# A nanobody against PhnG

The target is PhnG, a protein of the phosphonate C-P lyase system, from Desulfobulbaceae.

Target sequence: MQIKRENLNDLLQEIAREDVQHLADRISRRAVIHILQHSTQHTLLVPVFDPVSQSRFYSGEALVTSAVVQVNGCNGWAMVMDDQPELALAIAVLDGAWGAVLFREDIARLVQQGIRSRTLTRQRQQNEVAATEVNFDLL

Starting nanobody: QVQLQESGGGLVQPGGSLRLSCAASGSISNIYAMGWYRQPPGKQREWVATIYLFGTTEYADSVKGRFAISRDNAKNTVYLQMNDLKPEDTAVYYCNADFHRGESWGQGTQVTVSS

Co-folded model of the target and the binder:
């Protein structure tokens, strides 16, 4: 499977945070890490396109945490849902390491775990819906 | 330059508890691990516990289950909660900070476990 760097931020949030943080600690022993932006909370407006009015409006606000680092001189970035300052920094480290061509096999292994976890969750939810729909045909 | 200031040592009875603190200041941006070592009377310094930048912890077998290392990132302070203390835990405890081009040590704080 080909892993694209732009998907790291999303997929790494599907994994147990302890596994992401553990790999970030392994990277920090082998690479020089500079924090360019410490974890910072933001409120983002959630845009929704209204197909009836053909316009965009904002349906609410989302709390996110972002961070920016350098890993051996390569910039790494993260934006994670909710107030998660340690996870934001850890994902930023993994993103920077990926760009620096460091620990890519280990990062790919975690991303694969995230993909599998998301797939299993979606399959479980679909199976629950399908079980309900079996009785629908009798109505 | 990193400065480490330990506190929390003292005299305690067997089975008792102490919490050590280590505040880091100075050029702390390159620290990837902080931890505790101890030097018992007449013995070599030995590793006790480490906490890494993103929260991974490791412990010496002799203290697992009794000691807990933690960090307050806002205060740049590392703690060692020592429970169920035994006479063999008597030592000078040193805070340590690791970075790629070396390490820094605190001055040490005495812990004495005695009846």
């Amino acid at each position: 499977m080909q892993i694209k760097r732009e998907n790291l931020n999303d997929l790494l949030q599907e994994i147990a945070r302890e596994d992401v943080q553990h790999l970030a600690d392994r990277i920090s022993r082998r690479a020089v890490i500079h924090i360019l932006q410490h974890s910072t909370q933001h409120t983002l407006l959630v845009p929704v396109f209204d197909p009836v009015s053909q316009s965009r409006f904002y349906s609410g606000e989302a709390l996110v945490t972002s961070a920016v680092v350098q890993v051996n001189g390569c910039n790494g970035w993260a934006m994670v849902m909710d107030d998660q300052p340690e996870l934001a920094l850890a994902i930023a480290v993994l993103d920077g390491a990926w760009g620096a061509v460091l620990f890519r096999e280990d990062i790919a292994r975690l991303v694969q775990q995230g993909i599998r976890s998301r797939t299993l969750t979606r399959q479980r939810q679909q199976n629950e819906v399908a079980a309900t729909e079996v009785n629908f045909d009798l109505l | 330059q990193v400065q480490l200031q330990e506190s929390g040592g003292g005299l305690v009875q067997p089975g008792g508890s102490l919490r050590l603190s280590c505040a880091a200041s100075g050029s702390i941006s390159n620290i990837y691990a902080m931890g505790w070592y101890r030097q018992p009377p007449g013995k070599q310094r030995e590793w006790v516990a480490t906490i890494y930048l993103f929260g991974t912890t490791e412990y010496a077998d002799s203290v697992k289950g009794r000691f807990a290392i933690s960090r307050d990132n806002a205060k740049n302070t590392v703690y060692l909660q020592m429970n169920d203390l035994k006479p063999e835990d008597t030592a000078v405890y040193y805070c340590n900070a690791d970075f790629h081009r070396g390490e820094s040590w605190g001055q040490g704080t005495q812990v004495t476990v005695s009846s």

Numbering runs sequentially along each chain and follows no antibody scheme. All structures and binding effects here are computed, and would need confirming by experiment.

The starting binder sits against a target helix. In CDR2, Phe54 lies across target Gln21, Ala24 and Asp25 and reaches Leu89, Ala90 and Val93 on another helix. The backbone of binder residues 53 to 56 hydrogen-bonds to target Asp25. Binder Tyr52 and Tyr32 (CDR1) meet target Arg29, while His100 (CDR3) sits where the helix runs into a loop. Each mutant is made from, and compared with, the best design so far, called the parent.

## CDR2 on the target helices

Leu53→Val/Phe54→Gly shrinks two binder residues that hydrogen-bond to target Asp25 through their backbone, and removes the ring spanning the helices. The pair renders the binder less potent in the prediction. No reliable pose emerges. Losing the ring's nonpolar surface is a plausible cause, but the changes are not tested apart.

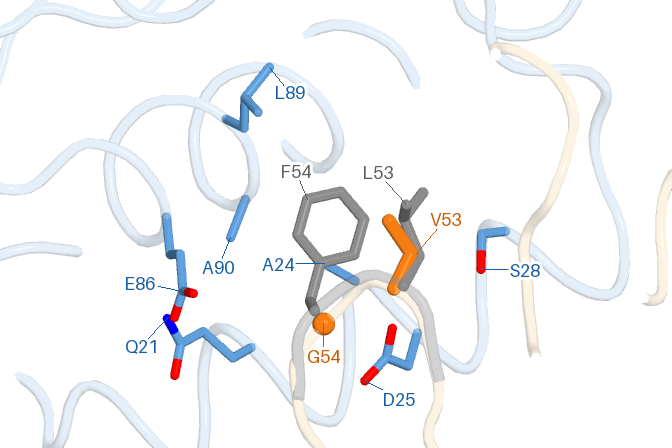
Leu53→Val/Phe54→Gly laid onto the parent's pose near target Ala24, Asp25 and Leu89, with old side chains gray, new ones orange and target residues blue. Dashes in these pictures mark polar contacts in a single prediction; the description keeps to bonds found in a majority of the models.

Tyr52→Asn replaces a ring that rests on target Asp25 and Arg29 and hydrogen-bonds to the latter. The takeaway is that predicted binding improves greatly, and this mutant becomes the parent. Asn52 touches only Asp25, and the pose shifts. Binder residues 53 to 55 give up their backbone bonds to Asp25, while Ser29 reaches target His34 and Phe54 reaches target Ser28. A smaller side chain may let the binder settle better, even at the cost of hydrogen bonds.

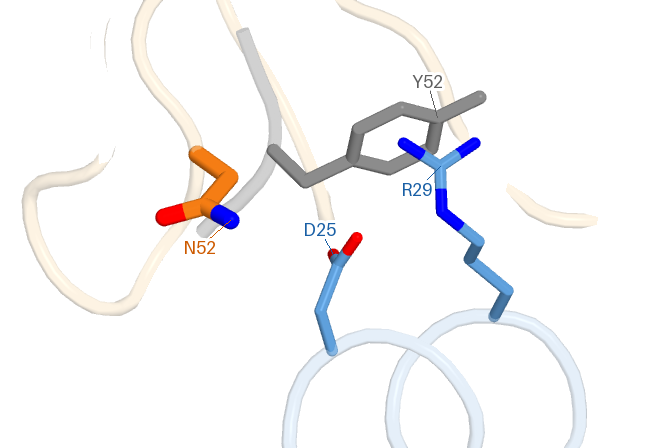
Tyr52→Asn beside target Asp25 and Arg29.

Phe54→Ile keeps a hydrophobic residue at the binder position that bridges the helices. Introduced into the parent, it gives a severely compromised predicted affinity. The mutant cannot be placed with confidence, which suggests that this patch needs a particular shape as well as nonpolar character.

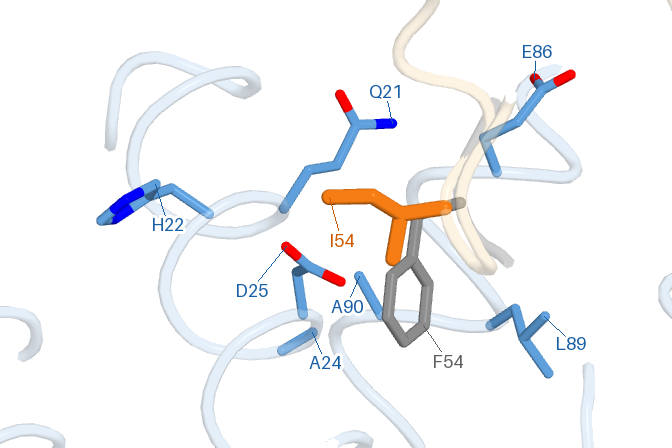
Phe54→Ile laid onto the parent's pose near target Gln21, Asp25 and Leu89.

## CDR1 and its surroundings

Ile31→Ala/Asp98→Lys alters a CDR1 and a CDR3 residue, neither in steady contact with the target. Benchmarked against the parent, the mutant ranks higher for predicted binding, and both changes are carried forward. The new residues also stay clear of the target. Binder Ser29 moves from target His34 to Ile35, and His100 loses its backbone bond to target Ser28 and its contact with Arg29. These shifts do not explain the gain, which may come indirectly from either change or both.

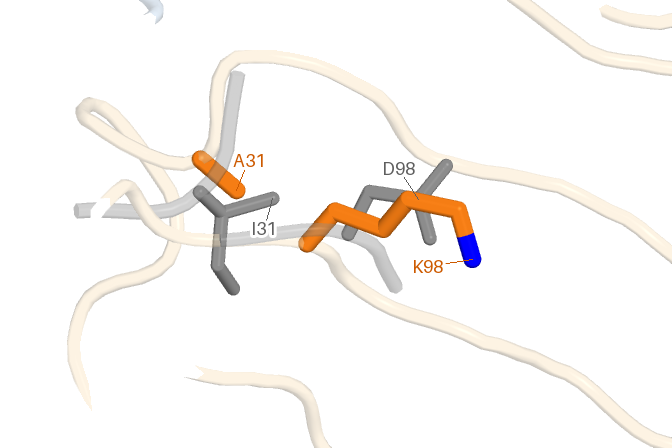
Ile31→Ala/Asp98→Lys, with no target residue close enough to be drawn.

Tyr32→Ala trims a binder ring that lies against target Ser28 and Arg29. For predicted binding, the change is detrimental. Ala32 still touches both residues, so the contacts offer no clear explanation, although a methyl group lacks both the surface and the hydroxyl of tyrosine.

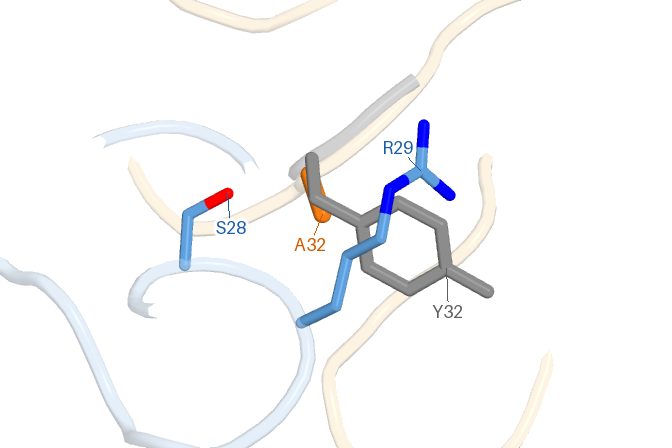
Tyr32→Ala beside target Ser28 and Arg29.

Asn30→Ile changes a binder residue that touches target Ile33, in a strand, and hydrogen-bonds to its backbone. Per the model, it probably boosts affinity, and the mutant becomes the parent. Ile30 makes a backbone-to-backbone hydrogen bond with Ile33 and nestles against both Ile33 and Ile35. Binder Ile28 gains target His34, while Ser29 leaves Ile35 and Phe54 leaves target Ser28. Isoleucine favors extended backbone and matches the nonpolar side chains here, so it likely helps CDR1 lie along the strand.

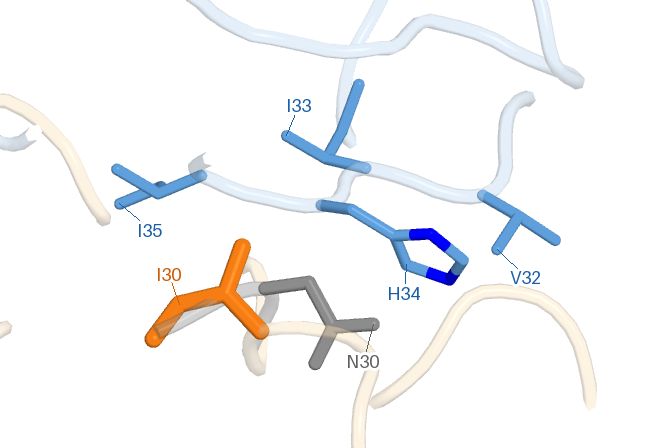
Asn30→Ile beside target Val32, Ile33, His34 and Ile35.

Tyr32→Asp puts a negative charge in place of the ring touching target Ser28 and Arg29. It renders the binder far less potent in the model. Asp32 keeps both contacts, but no salt bridge to Arg29 appears. The carboxylate may be shedding water without finding a compensating partner.

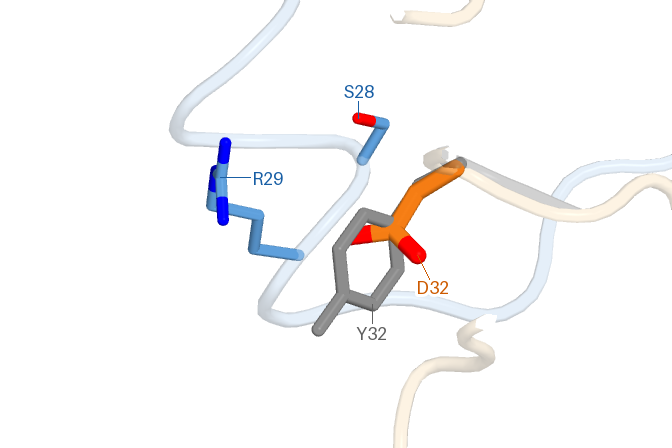
Tyr32→Asp beside target Ser28 and Arg29.

## Around target Asp25

Asn52→Asp swaps the binder amide resting on target Asp25 for an acid of nearly the same shape. The takeaway is that predicted binding deteriorates sharply. There is no dependable pose to inspect, but repulsion between neighboring carboxylates is a likely reason.

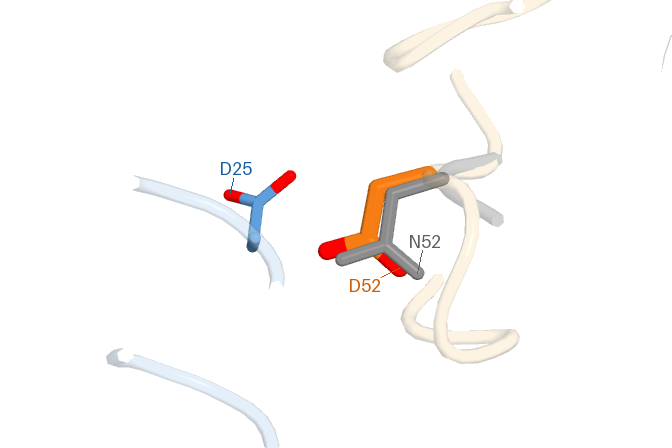
Asn52→Asp laid onto the parent's pose beside target Asp25.

Phe54→Val shortens the binder side chain covering target Gln21, Ala24, Asp25, Leu89, Ala90 and Val93. Once introduced, it leaves computed affinity badly compromised. The model finds no convincing placement. Valine is short and branches next to the backbone, so it probably cannot span the helices as the ring does.

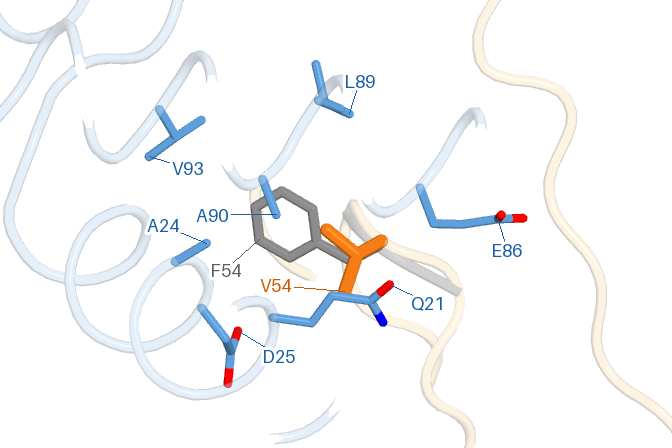
Phe54→Val laid onto the parent's pose near target Ala24, Leu89 and Val93.

Phe54→Thr brings a small polar side chain to the same patch. Against the parent, this mutant ranks far lower for predicted binding. Its pose is also uncertain. Threonine shares valine's short reach and adds a hydroxyl, which would seem a poor match for target Leu89 and Val93.

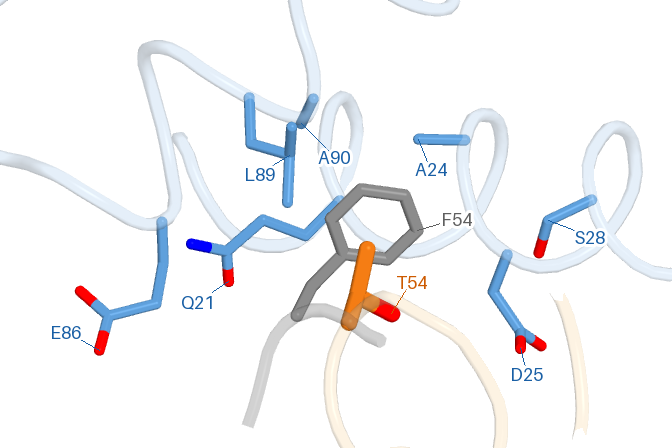
Phe54→Thr near target Ala24, Asp25, Leu89 and Ala90.

## The strand edge and the CDR2 tip

Ser29→Tyr/Thr56→Asn changes a binder serine that grazes target Val32, Ile33 and His34, and a threonine that now has no lasting target contact. For modelled binding, the pair is detrimental. Tyr29 leans on Val32 and His34, and Asn56 brushes target Gln21. Binder His100 gains Val32 but loses a hydrogen bond to the backbone of target Arg29. That loss may offset the added contact, though neither change can be singled out.

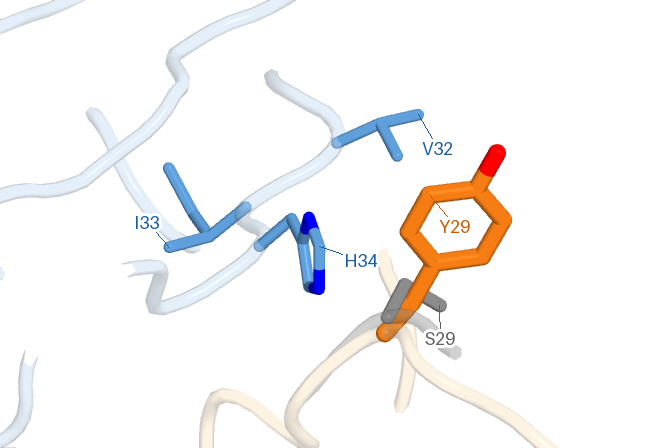
Ser29→Tyr beside target Val32, Ile33 and His34.

Leu53→Arg replaces a binder leucine that now rests against target Leu89. Per the model, it probably lowers affinity a great deal. No trustworthy pose is found. A long, charged side chain is presumably a poor substitute in a contact between leucines.

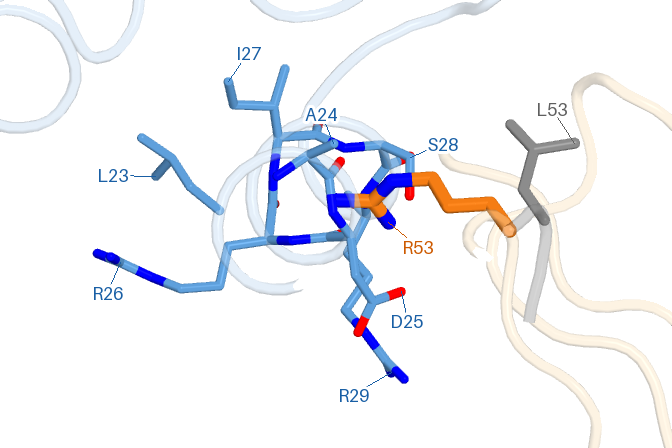
Leu53→Arg laid onto the parent's pose near target Ala24, Asp25, Ser28 and Arg29.

Ile30→Leu/Phe54→Thr alters both the binder residue paired with target Ile33 and the ring across the helices. Together they render the binder much less potent by prediction. The complex is again unresolved. Thr54 alone already fares very poorly, so this says little about leucine at position 30.

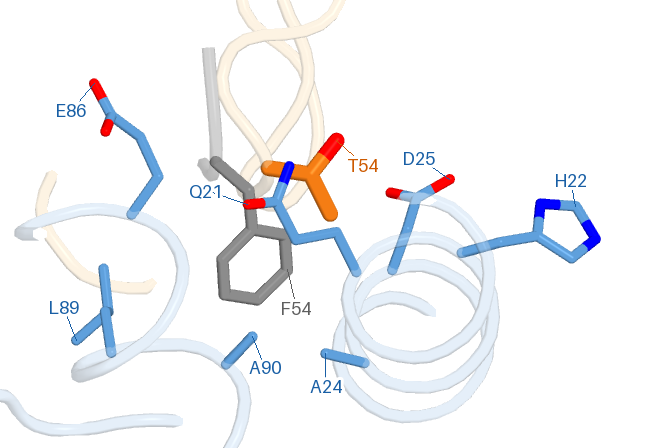
Phe54→Thr laid onto the parent's pose near target Gln21, Asp25 and Leu89.

Phe54→Trp enlarges the binder ring that reaches target Leu89, Ala90 and Val93. Here the takeaway is a steep decline in predicted binding. Trp54 keeps target Gln21, Ala24, Asp25 and Ala90, but trades Leu89 and Val93 for the polar Ser28 and Glu86. Binder Asn52 also loses Asp25, and Leu53 loses Leu89. The larger ring appears to fit poorly and to unseat its neighbors.

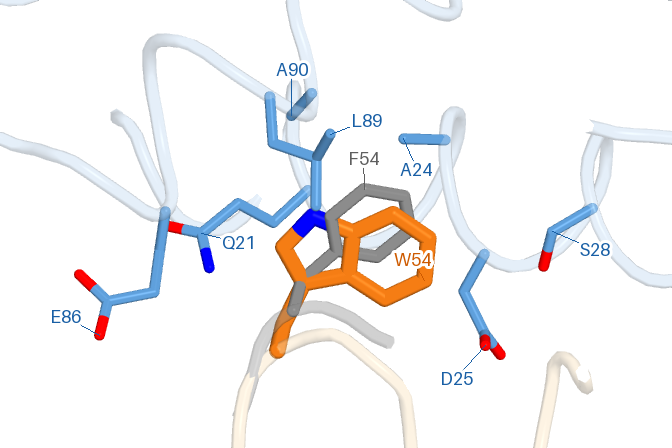
Phe54→Trp near target Asp25, Ser28, Glu86 and Leu89.

## Along the helix from Asp25 to Arg29

Asn52→Phe/Phe54→Ile changes the binder amide on target Asp25 and the ring that bridges the helices. In the binder, the pair gives a greatly reduced predicted affinity. Phe52 only skims Asp25. Ile54 keeps much of the patch, adding target Glu86 and a backbone bond to Asp25 but missing Val93, and framework Asn73 reaches target Ile35. Either change could contribute, since Ile54 alone and the original aromatic residue at 52 were both disfavored.

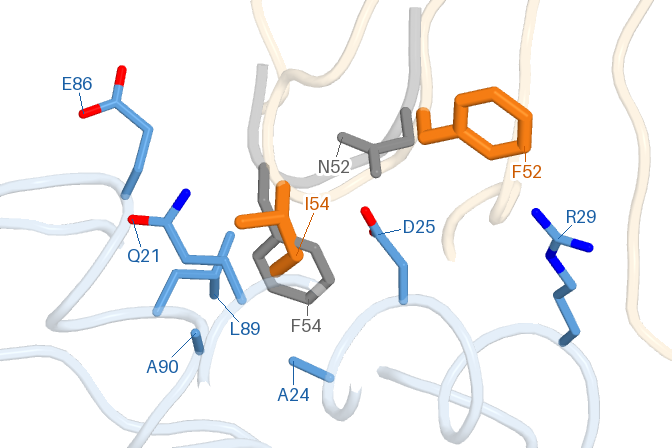
Asn52→Phe/Phe54→Ile near target Asp25, Arg29, Glu86 and Leu89.

Ser29→Glu/Asn52→Arg places charges at the binder's light contact with target Val32 to His34 and at its contact with Asp25. Benchmarked against the parent, the mutant ranks far lower for computed binding. Glu29 lies against Val32 and His34. Arg52 forms a salt bridge with Asp25 but also comes close to the like charge of target Arg29. Repulsion or bulk may outweigh the bridge, although Glu29 could be responsible too.

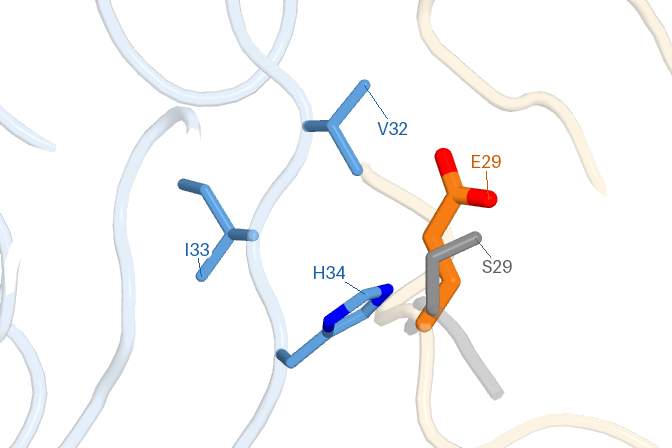
Ser29→Glu beside target Val32, Ile33 and His34.

Tyr32→Ser replaces the binder ring on target Ser28 and Arg29 with a small hydroxyl side chain. For predicted binding, the change is roughly neutral, and the parent is kept. Ser32 retains both contacts, while binder His100 loses its bond to the Arg29 backbone. The ring thus seems dispensable. An uncharged polar group may be what suits this spot, though alanine was tried in an earlier parent, which weakens the comparison.

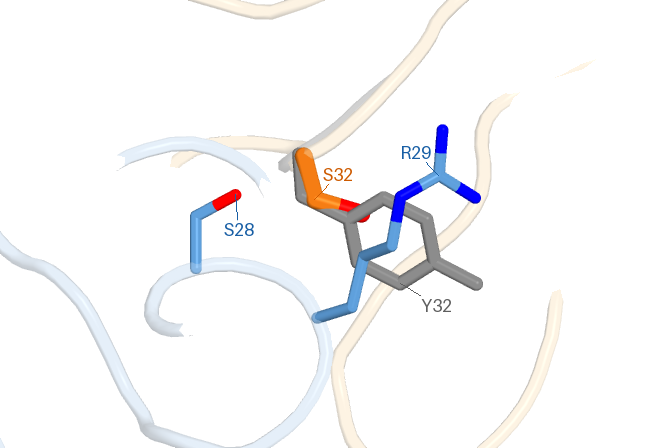
Tyr32→Ser beside target Ser28 and Arg29.

## What the target wants from a binder

The best design carries Asn30→Ile/Ile31→Ala/Tyr52→Asn/Asp98→Lys. Its predicted binding is far better than that of the starting design, and its interface is modelled with confidence.

Final nanobody: QVQLQESGGGLVQPGGSLRLSCAASGSISIAYAMGWYRQPPGKQREWVATINLFGTTEYADSVKGRFAISRDNAKNTVYLQMNDLKPEDTAVYYCNAKFHRGESWGQGTQVTVSS

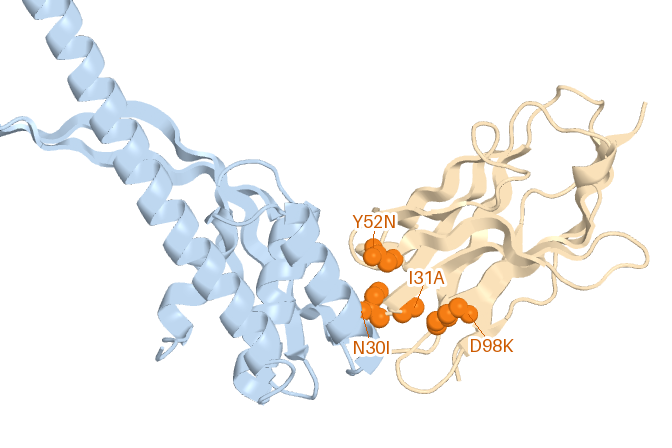
The final complex, with the target pale blue, the binder pale orange and the side chains that differ from the start as orange spheres.

On the helices, the predictions favor phenylalanine at binder position 54, reaching from target Gln21, Ala24 and Asp25 to Leu89, Ala90 and Val93, with nonpolar Leu53 beside it. They favor a compact, neutral asparagine at 52 against target Asp25, and tyrosine or serine at 32 against target Ser28 and Arg29.

Along the strand, they favor isoleucine at binder position 30, which bonds backbone to backbone with target Ile33 and also covers Ile35. Binder Ile28 on target His34, framework Ala74 on target His38, and His100 bonded to the backbone of target Arg29 and Arg30 complete the interface, though none of these is varied. Ala31 and Lys98 are favored as a pair, without steady contacts of their own.

The predictions argue against smaller, branched or larger replacements for Phe54, against aspartate at 32 or 52, alanine at 32 and arginine at 53, and against bulk at 52. Despite the charged residues on this target helix, they favor close-fitting, uncharged side chains at the interface, and an added salt bridge or hydrogen bond does not by itself signal better predicted binding.